# Substitutions in a minibinder for a tetratricopeptide repeat protein

The target is a tetratricopeptide repeat-containing protein from Gammaproteobacteria.

Target sequence: MRSLRILAALGLTALLSACAGTQTIPDSAQLPPDIQPQQRLDDVPFFAQDEYQCGPAALAMVLNQRHVDITPAALKERVYIPERKGSLQVEMVAAARDQGMLVYPLEPDLQAILSEVDAGNAVLVMQNLGLSWFPQWHYAVVVGYDLNAQELILHSGLQEAQREPFKLFLRTWERADNWARVVLPADQLPATAAPLPYLRAASDLEQTDKLDSAKDAYQTALIRWPDQPAARLGLGNVAWQQGDKRIAVAHFSELTRQFPTLDAGWNNLITGLNDMGCEQAAKVAQQCFEQRSQGGAENDRNAACPLPVCP

Starting binder: MREPSAEEVEEIIAERVEESGSQPFYILRKNFRRLLAANGGRADREQRRGFLELLEEYYDSYRRREE

The two are predicted to dock like this:
Amino acid sequence: MRSLRILAALGLTALLSACAGTQTIPDSAQLPPDIQPQQRLDDVPFFAQDEYQCGPAALAMVLNQRHVDITPAALKERVYIPERKGSLQVEMVAAARDQGMLVYPLEPDLQAILSEVDAGNAVLVMQNLGLSWFPQWHYAVVVGYDLNAQELILHSGLQEAQREPFKLFLRTWERADNWARVVLPADQLPATAAPLPYLRAASDLEQTDKLDSAKDAYQTALIRWPDQPAARLGLGNVAWQQGDKRIAVAHFSELTRQFPTLDAGWNNLITGLNDMGCEQAAKVAQQCFEQRSQGGAENDRNAACPLPVCP
Amino acid sequence: MREPSAEEVEEIIAERVEESGSQPFYILRKNFRRLLAANGGRADREQRRGFLELLEEYYDSYRRREE
């Protein structure tokens, strides 16, 4: 009687937890139409570890896929915190950026992982292999899948290419808040890339002073999403920080042409022109900005605002 | 004895480790031993139930694939 009532109470709690976060296995309509029925990435080296908290080894595996020749031992000094529960997610991400890599956060669904692996990208994940109240945090790398068997293939702990059922992965992954990252060169796009998460990842490279990588990421974003002003704004800001003031101003000028209602483009253009000593061009830009901010549809149709060349 | 003791839970987990050979069952066994070590060799009813439910989750995931 006590066990039956406890099982009933746990059943209600489990149902509420399942409704709150457990995702279903995607059907073929939710996947890319040309997704391979199975995939195994052969360019991800395996690094075994002594502990089930495997931050350094998992990070080394995804970095070595990108030809960054780094060992788990070298990464341990950067990401392992002895007083804590191993490696923090933010330190893992920071260490990847230190290698000039872009770190892209995946959507919290299995189809994102499958799509990236199909495209050839290993996926760094965290799982809780324990209970919510008694966790066993675990980093692993998804290196394959088999859609017919409904299994992922992971480099995990002491096991190279461990096969794991989708259902078990989804539950353990959900207990770790569906944390998944692709780590790749900044001149490449994840297969599932969306403009805002990608541009945030590019901004993170800029904010952590990885300016060459940030430039590559913003250039990649500009080509893929030319209607996203943050890409060109980022290129201008990076160029300015690198001392390429003429390039920066050229980006800000083009930004004001494409997005005349974006104040940041005008403000950066005017500030940049003044700092370069191009006072006449700055005056023209200020007048254009004031006319566009006051303008209705007629002013937009009639406004031509060619800037004088800044020598 | 409807509810298994901590020793019986450990034996049930050990059986699944032997049957499967899969790393998740080995990790579950290690994690239960870690709980016992933290609790002076004991696990209360809710702790034992939590581990049995986690074992069921693992077992169901692997068994359905074999069938």
């Amino acid at each position: 009687m006590r066990s039956l009532r406890i099982l009933a109470a746990l059943g209600l709690t489990a149902l509420l937890s399942a409704c709150a976060g457990t995702q279903t296995i995607p059907d073929s309509a939710q996947l890319p139409p040309d997704i391979q029925p199975q995939q195994r990435l052969d360019d991800v080296p395996f690094f075994a570890q002594d502990e089930y908290q495997c931050g350094p080894a998992a990070l080394a595996m995804v970095l070595n896929q990108r030809h960054v020749d780094i060992t788990p031992a070298a990464l341990k000094e950067r990401v392992y915190i002895p007083e804590r529960k191993g490696s923090l997610q933010v330190e893992m991400v920071a260490a990847a950026r230190d290698q000039g890599m872009l770190v892209y956060p995946l959507e919290p669904d299995l189809q994102a992982i499958l799509s990236e692996v199909d495209a050839g990208n290993a996926v760094l994940v965290m799982q809780n292999l324990g209970l919510s109240w008694f966790p066993q945090w675990h980093y692993a790398v998804v290196v394959g899948y088999d859609l017919n068997a409904q299994e992922l293939i992971l480099h995990s702990g002491l096991q190279e290419a461990q096969r794991e059922p989708f259902k078990l992965f989804l539950r353990t992954w959900e207990r770790a808040d569906n944390w998944a990252r692709v780590v790749l060169p900044a001149d490449q796009l994840p297969a599932t890339a969306a403009p805002l998460p990608y541009l945030r990842a590019a901004s993170d490279l800029e904010q952590t002073d990885k300016l060459d990588s940030a430039k590559d990421a913003y250039q990649t974003a500009l080509i893929r999403w030319p209607d996203q002003p943050a890409a060109r704004l980022g290129l201008g800001n990076v160029a300015w920080q690198q001392g390429d003031k003429r390039i920066a101003v050229a980006h800000f000028s083009e930004l004001t042409r494409q997005f005349p209602t974006l104040d940041a483009g005008w403000n950066n253009l005017i500030t940049g022109l003044n700092d370069m000593g191009c006072e006449q061009a700055a005056k023209v830009a200020q007048q254009c900005f004031e006319q566009r901010s006051q303008g209705g549809a007629e002013n937009d149709r009639n406004a031509a605002c060619p800037l004088p060349v800044c020598p | 004895m409807r509810e298994p003791s901590a020793e019986e839970v450990e034996e049930i987990i050990a059986e699944r480790v032997e049957e499967s050979g899969s790393q998740p069952f080995y990790i579950l066994r290690k994690n239960f031993r870690r709980l016992l070590a933290a609790n002076g060799g004991r696990a209360d009813r809710e702790q034992r139930r939590g581990f049995l439910e986690l074992l069921e989750e693992y077992y169901d995931s692997y068994r359905r694939r074999e069938e």

All structures and outcomes here are computed predictions, not laboratory measurements.

## Design 1: Q23D

The reference, or best design so far, is initially the starting binder. Its Q23, in helix 2, hydrogen-bonds to target S156, Q162 and the backbone of S156 and L158, and rests against Q159. Does Q23D compromise predicted binding?

Result: No, it roughly matches the reference. D23 loses the bonds to target S156 and L158, while binder F51 leaves target W133. D23 touches target Q159 and Q162 and bonds to Q162 through its own backbone, which may compensate.

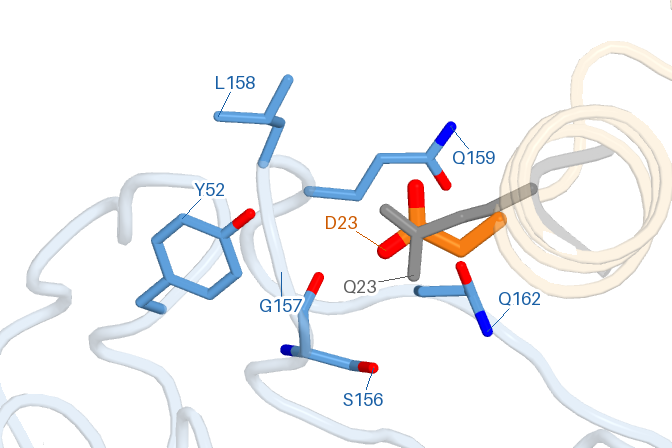
Q23D, with the old side chain gray, the new one orange, and target residues including S156, L158, Q159 and Q162 blue. Here and below, any dashes link polar atoms that lie close in one sampled model; the description keeps to bonds found in a majority of the models.

## Design 2: L35E and R49E

Binder L35, in helix 2, lies against target W133 and F134; binder R49, in helix 3, has no consistent target partner. Is the L35E/R49E variant a poorer binder than the reference?

Result: Yes, it is predicted to be far poorer, and no reliable complex emerges. A carboxylate probably suits the aromatic patch badly, but neither substitution can be blamed alone.

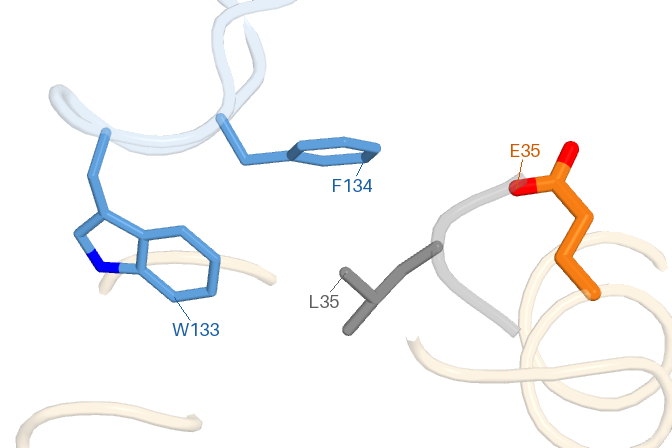
L35E beside target W133 and F134, overlaid on the reference pose.

## Design 3: K30E

Binder K30, in helix 2, makes no lasting target contact. Would K30E make predicted binding worse or better?

Result: Neither, to any clear degree. E30 also finds no partner, which may explain why the charge reversal is tolerated. Binder Q23 loses its bond to target Q162, and binder F51 its contact with target W133.

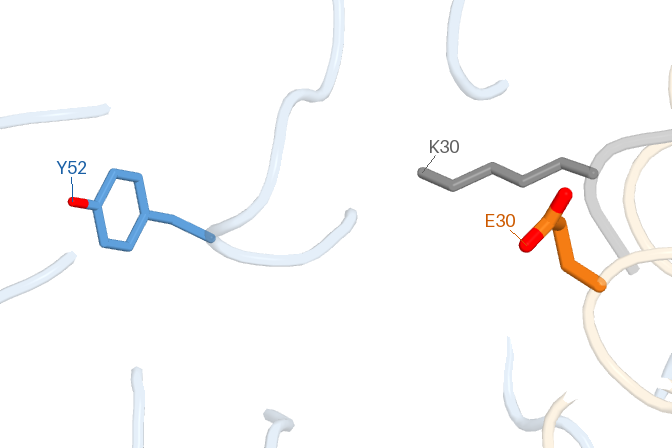
K30E shown with target Y52.

## Design 4: R45Y

Binder R45, in helix 3, does not consistently touch the target. Would you expect R45Y to destabilise the complex?

Result: Yes, the complex is predicted to be less stable. The variant cannot be placed with confidence, and the contacts do not explain the loss.

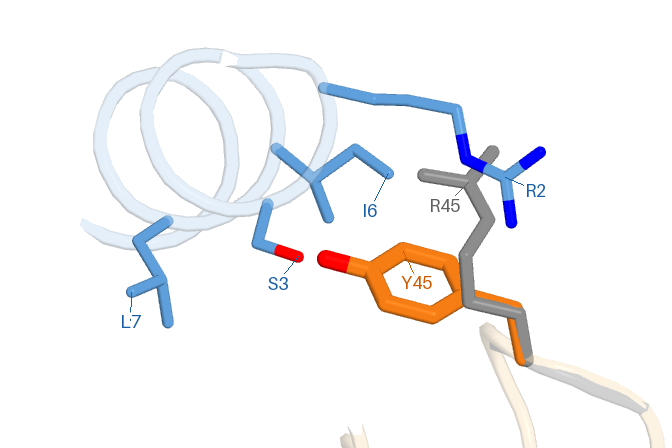
R45Y overlaid on the reference pose, with target R2, S3, I6 and L7.

## Design 5: L54G and E57R

In binder helix 3, L54 rests on target G130 and L131, while E57 forms salt bridges with target R171 and R175. Does combining L54G and E57R compromise predicted binding?

Result: Yes, severely, leaving no dependable pose. Glycine removes a hydrophobic side chain and can loosen a helix, while arginine would face positive charges. Either or both could be responsible.

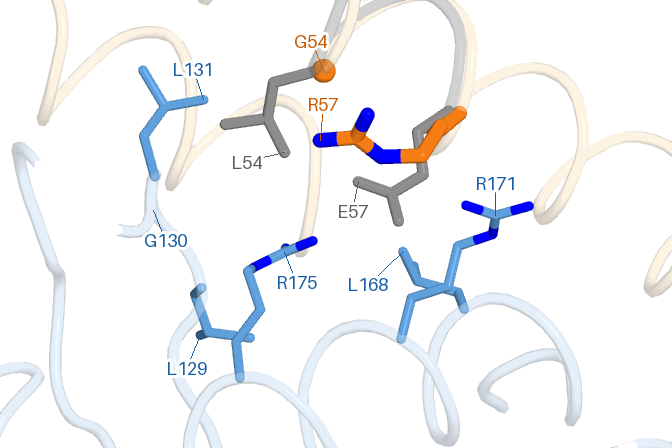
L54G and E57R overlaid on the reference pose, with target G130, L131, R171 and R175.

## Design 6: F51G

Binder F51, in helix 3, nestles against target L131, W133 and F134. Is the F51G variant a poorer binder than the reference?

Result: Yes, a far poorer one is predicted, with its placement uncertain. Removing the ring probably leaves a gap against this hydrophobic target loop.

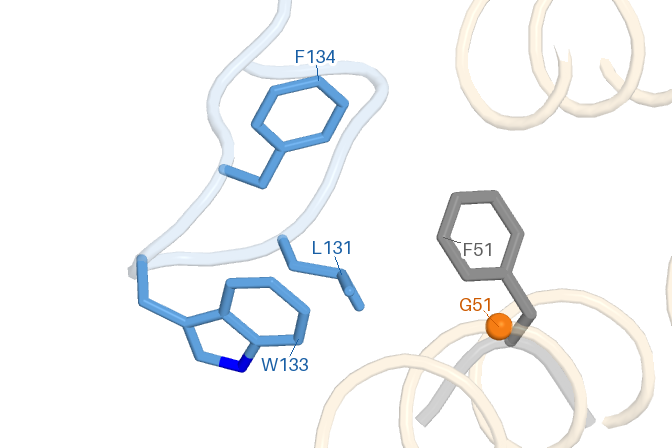
F51G with target L131, W133 and F134.

## Design 7: R34E

Binder R34, in helix 2, touches target F134 and hydrogen-bonds to Q136 and the P135 backbone. Would R34E make modelled binding worse or better?

Result: Neither; it stays about level. E34 loses target P135 but keeps F134 and Q136 and adds a bond to Y52. Binder Y58 gains target T172 and R175, while binder F51 loses target W133 and F134. These exchanges may cancel out, and the reference keeps R34.

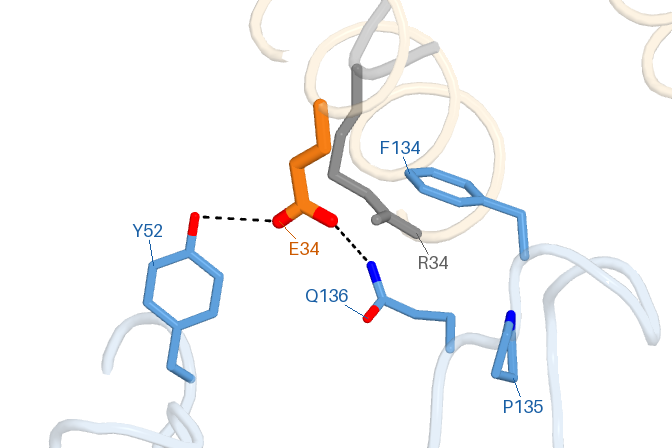
R34E with target Y52, F134, P135 and Q136.

## Design 8: R34E and L54F

Binder R34 meets target F134, P135 and Q136, and binder L54 meets target G130 and L131. Would you expect R34E with L54F to destabilise the complex?

Result: Yes, strong destabilisation is predicted, with no trustworthy pose. Since R34E alone is tolerated, L54F is the likelier cause, perhaps because its rigid ring fits poorly against the loop.

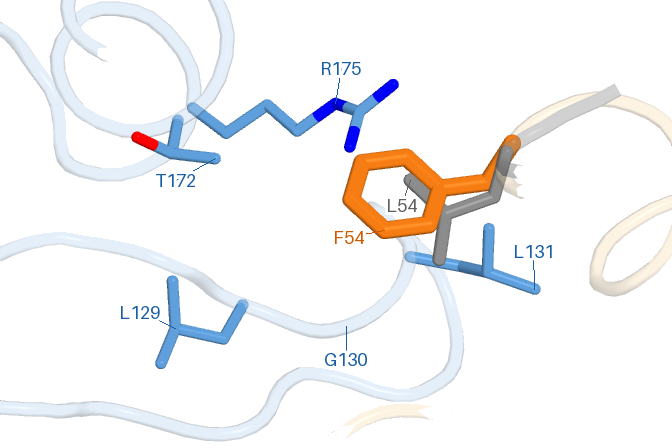
L54F with target L129, G130, L131, T172 and R175.

## Design 9: R34E and L54K

R34E now accompanies L54K, again replacing the binder leucine that covers target G130 and L131. Does this pair compromise predicted binding?

Result: Yes, greatly, and the interface is unresolved. Lysine would bring charge to a nonpolar contact. Together with the glycine and phenylalanine variants, this suggests that position 54 needs leucine's shape as well as its hydrophobicity.

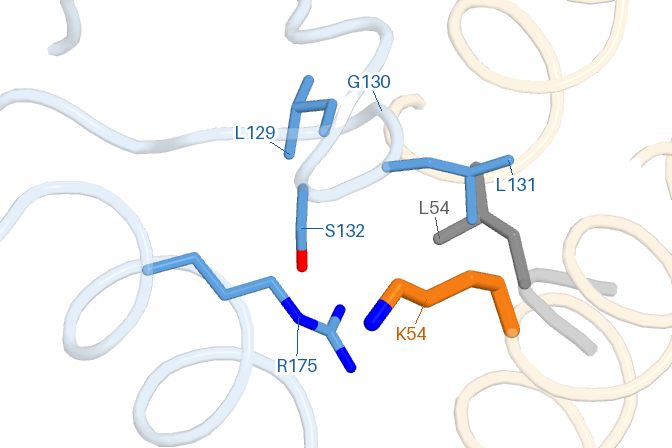
L54K with target L129, G130, L131, S132 and R175.

## Design 10: R49Y

Binder R49 has no regular partner on the target. Is the R49Y variant a poorer binder than the reference?

Result: Yes, it is computed to be much poorer and has no convincing pose. The contacts offer no explanation, but this sensitivity suggests that R49E could have contributed in design 2.

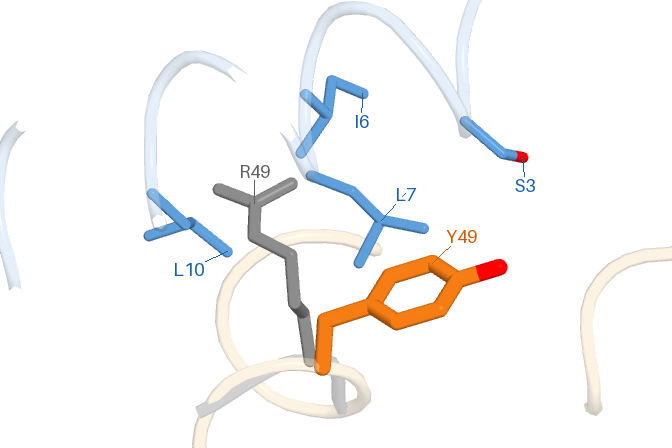
R49Y overlaid on the reference pose, with target S3, I6, L7 and L10.

## Design 11: R64A

R64, in a loop near the binder's C terminus, has no persistent target contact. Would R64A make predicted binding worse or better?

Result: Neither, so the reference stands. Binder A64 grazes target K167, binder S61 settles against that lysine, and binder R65 gains a salt bridge with target E151. These additions apparently matter little.

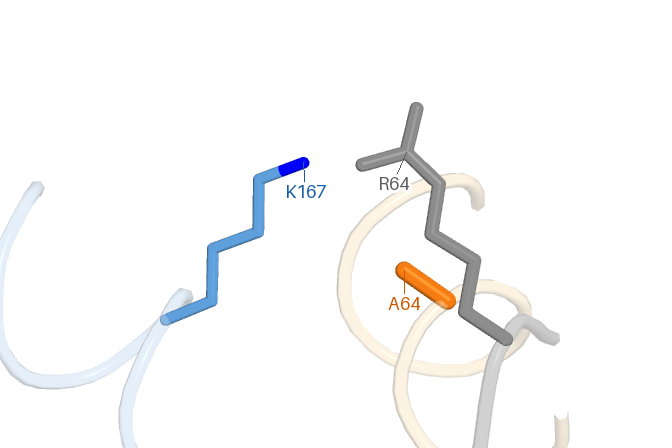
R64A with target K167.

## Design 12: L35F and R45E

Binder L35 touches target W133 and F134, whereas binder R45 lacks a steady partner. Would you expect L35F with R45E to destabilise the complex?

Result: No, the modelled complex is stabilised, and both substitutions enter the reference. F35 retains target W133 and F134, E45 stays unengaged, and binder F51 loses target F134. Aromatic packing at position 35 is a plausible reason, but its effect cannot be separated from the charge reversal.

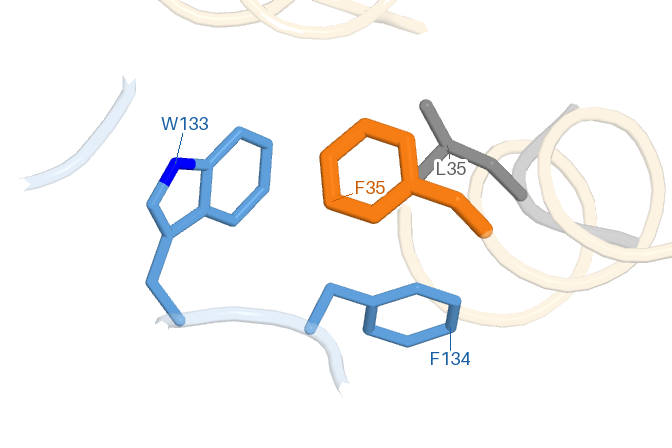
L35F with target W133 and F134.

## Design 13: S22E

Binder S22, in the loop before helix 2, makes no sustained target contact. Does S22E compromise predicted binding relative to the new reference?

Result: No, it is an improvement and is carried forward. E22 gains no stable partner, and binder E57 loses its salt bridge to target R171, so direct contacts do not account for the gain.

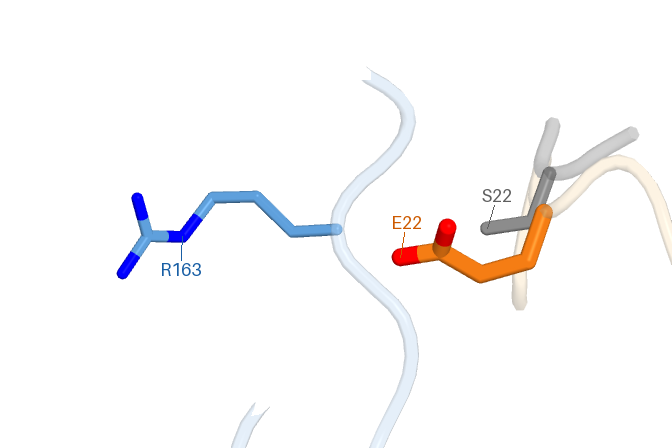
S22E with target R163.

## Design 14: Q23D

Binder Q23 now bonds to target Q162 and the S156 and L158 backbone, and touches Q159. Is the Q23D variant a poorer binder than this reference?

Result: Yes, it is predicted to be poorer. D23 touches and bonds to target Q159 but loses the other partners. The shorter side chain again misses the S156 and L158 backbone, and unlike in design 1 there is no Q162 contact, which may explain the difference.

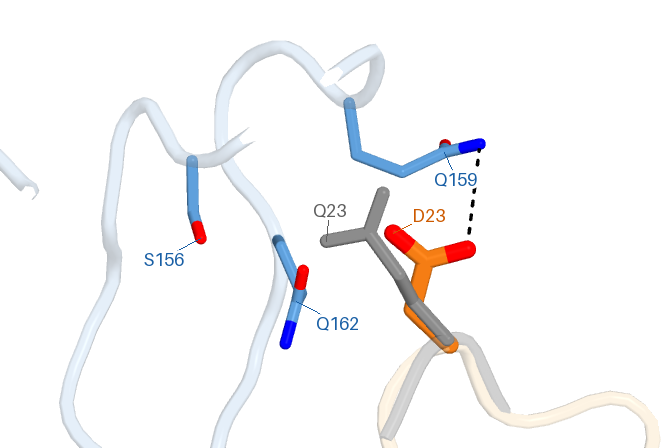
Q23D with target S156, Q159 and Q162, the reference binder overlaid on the new pose.

## Design 15: F51I

Binder F51 now lies against target L131 and W133. Would F51I make predicted binding worse or better?

Result: Far worse. I51 touches target W133 and F134 but misses L131. Binder P24, I27 and R34 lose interactions with target L168, L129 and Q136, respectively, although binder N31 gains target Q136 and binder E57 regains its bridge to target R171. As with glycine, losing the ring seems to disturb the fit.

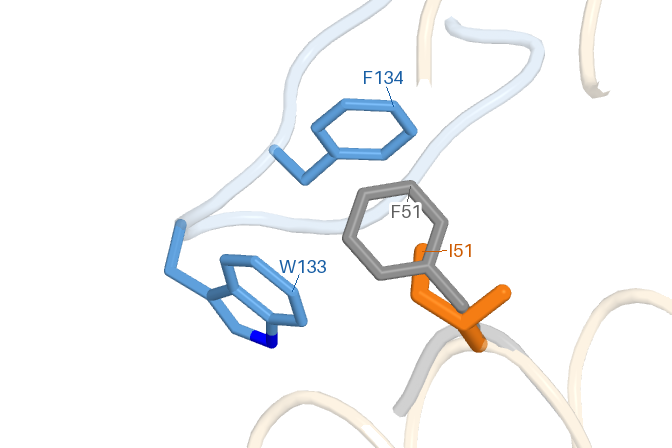
F51I with target W133 and F134, the reference binder overlaid on the new pose.

## Design 16: G50A

Binder G50, in helix 3, only brushes target L131. Would you expect G50A to destabilise the complex?

Result: No, the complex is predicted to be more stable, and this becomes the reference. A50 sits against target L131 and W133. Its methyl group probably fills a small hydrophobic space and may also steady the helix.

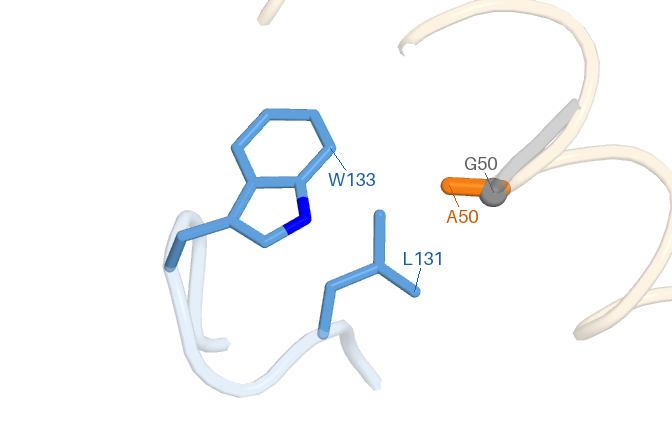
G50A with target L131 and W133.

## What the target wants from a binder

Design 16 is the overall best. It carries S22E, L35F, R45E and G50A, and is predicted to bind far better than the start, with a confidently modelled interface.

Final binder: MREPSAEEVEEIIAERVEESGEQPFYILRKNFRRFLAANGGRADEEQRRAFLELLEEYYDSYRRREE

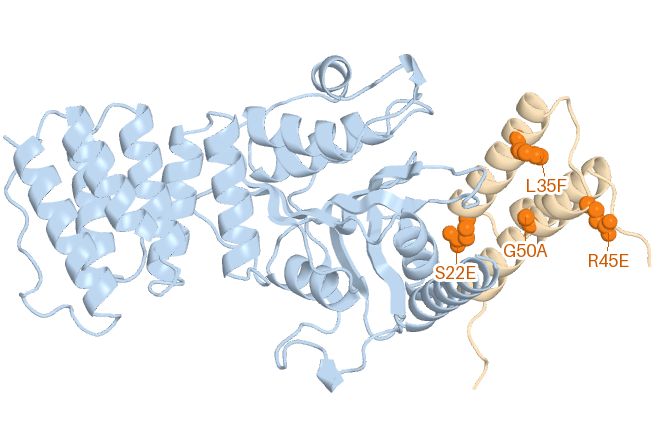
The final complex, with the target pale blue, the binder pale orange and the substituted side chains as orange spheres.

The predictions favor close hydrophobic packing on target L131, W133 and F134. On the binder, that means phenylalanine at 51, leucine at 54, alanine at 50 and a nonpolar residue at 35, where phenylalanine is favored in combination with E45.

Around this patch, they favor glutamine at binder position 23, reaching the backbone of target S156 and L158, and glutamate at 22. The best design also keeps binder E57 paired with target R175, and binder Y58 and Y62 against target L168, though none of these is tested alone. Binder positions 30, 34 and 64 tolerate the single substitutions tried.

The predictions argue against removing the ring at binder position 51, reshaping or charging 54 and, less certainly, putting an acid at 35. They also disfavor tyrosine at 45 or 49, even though neither position steadily touches the target.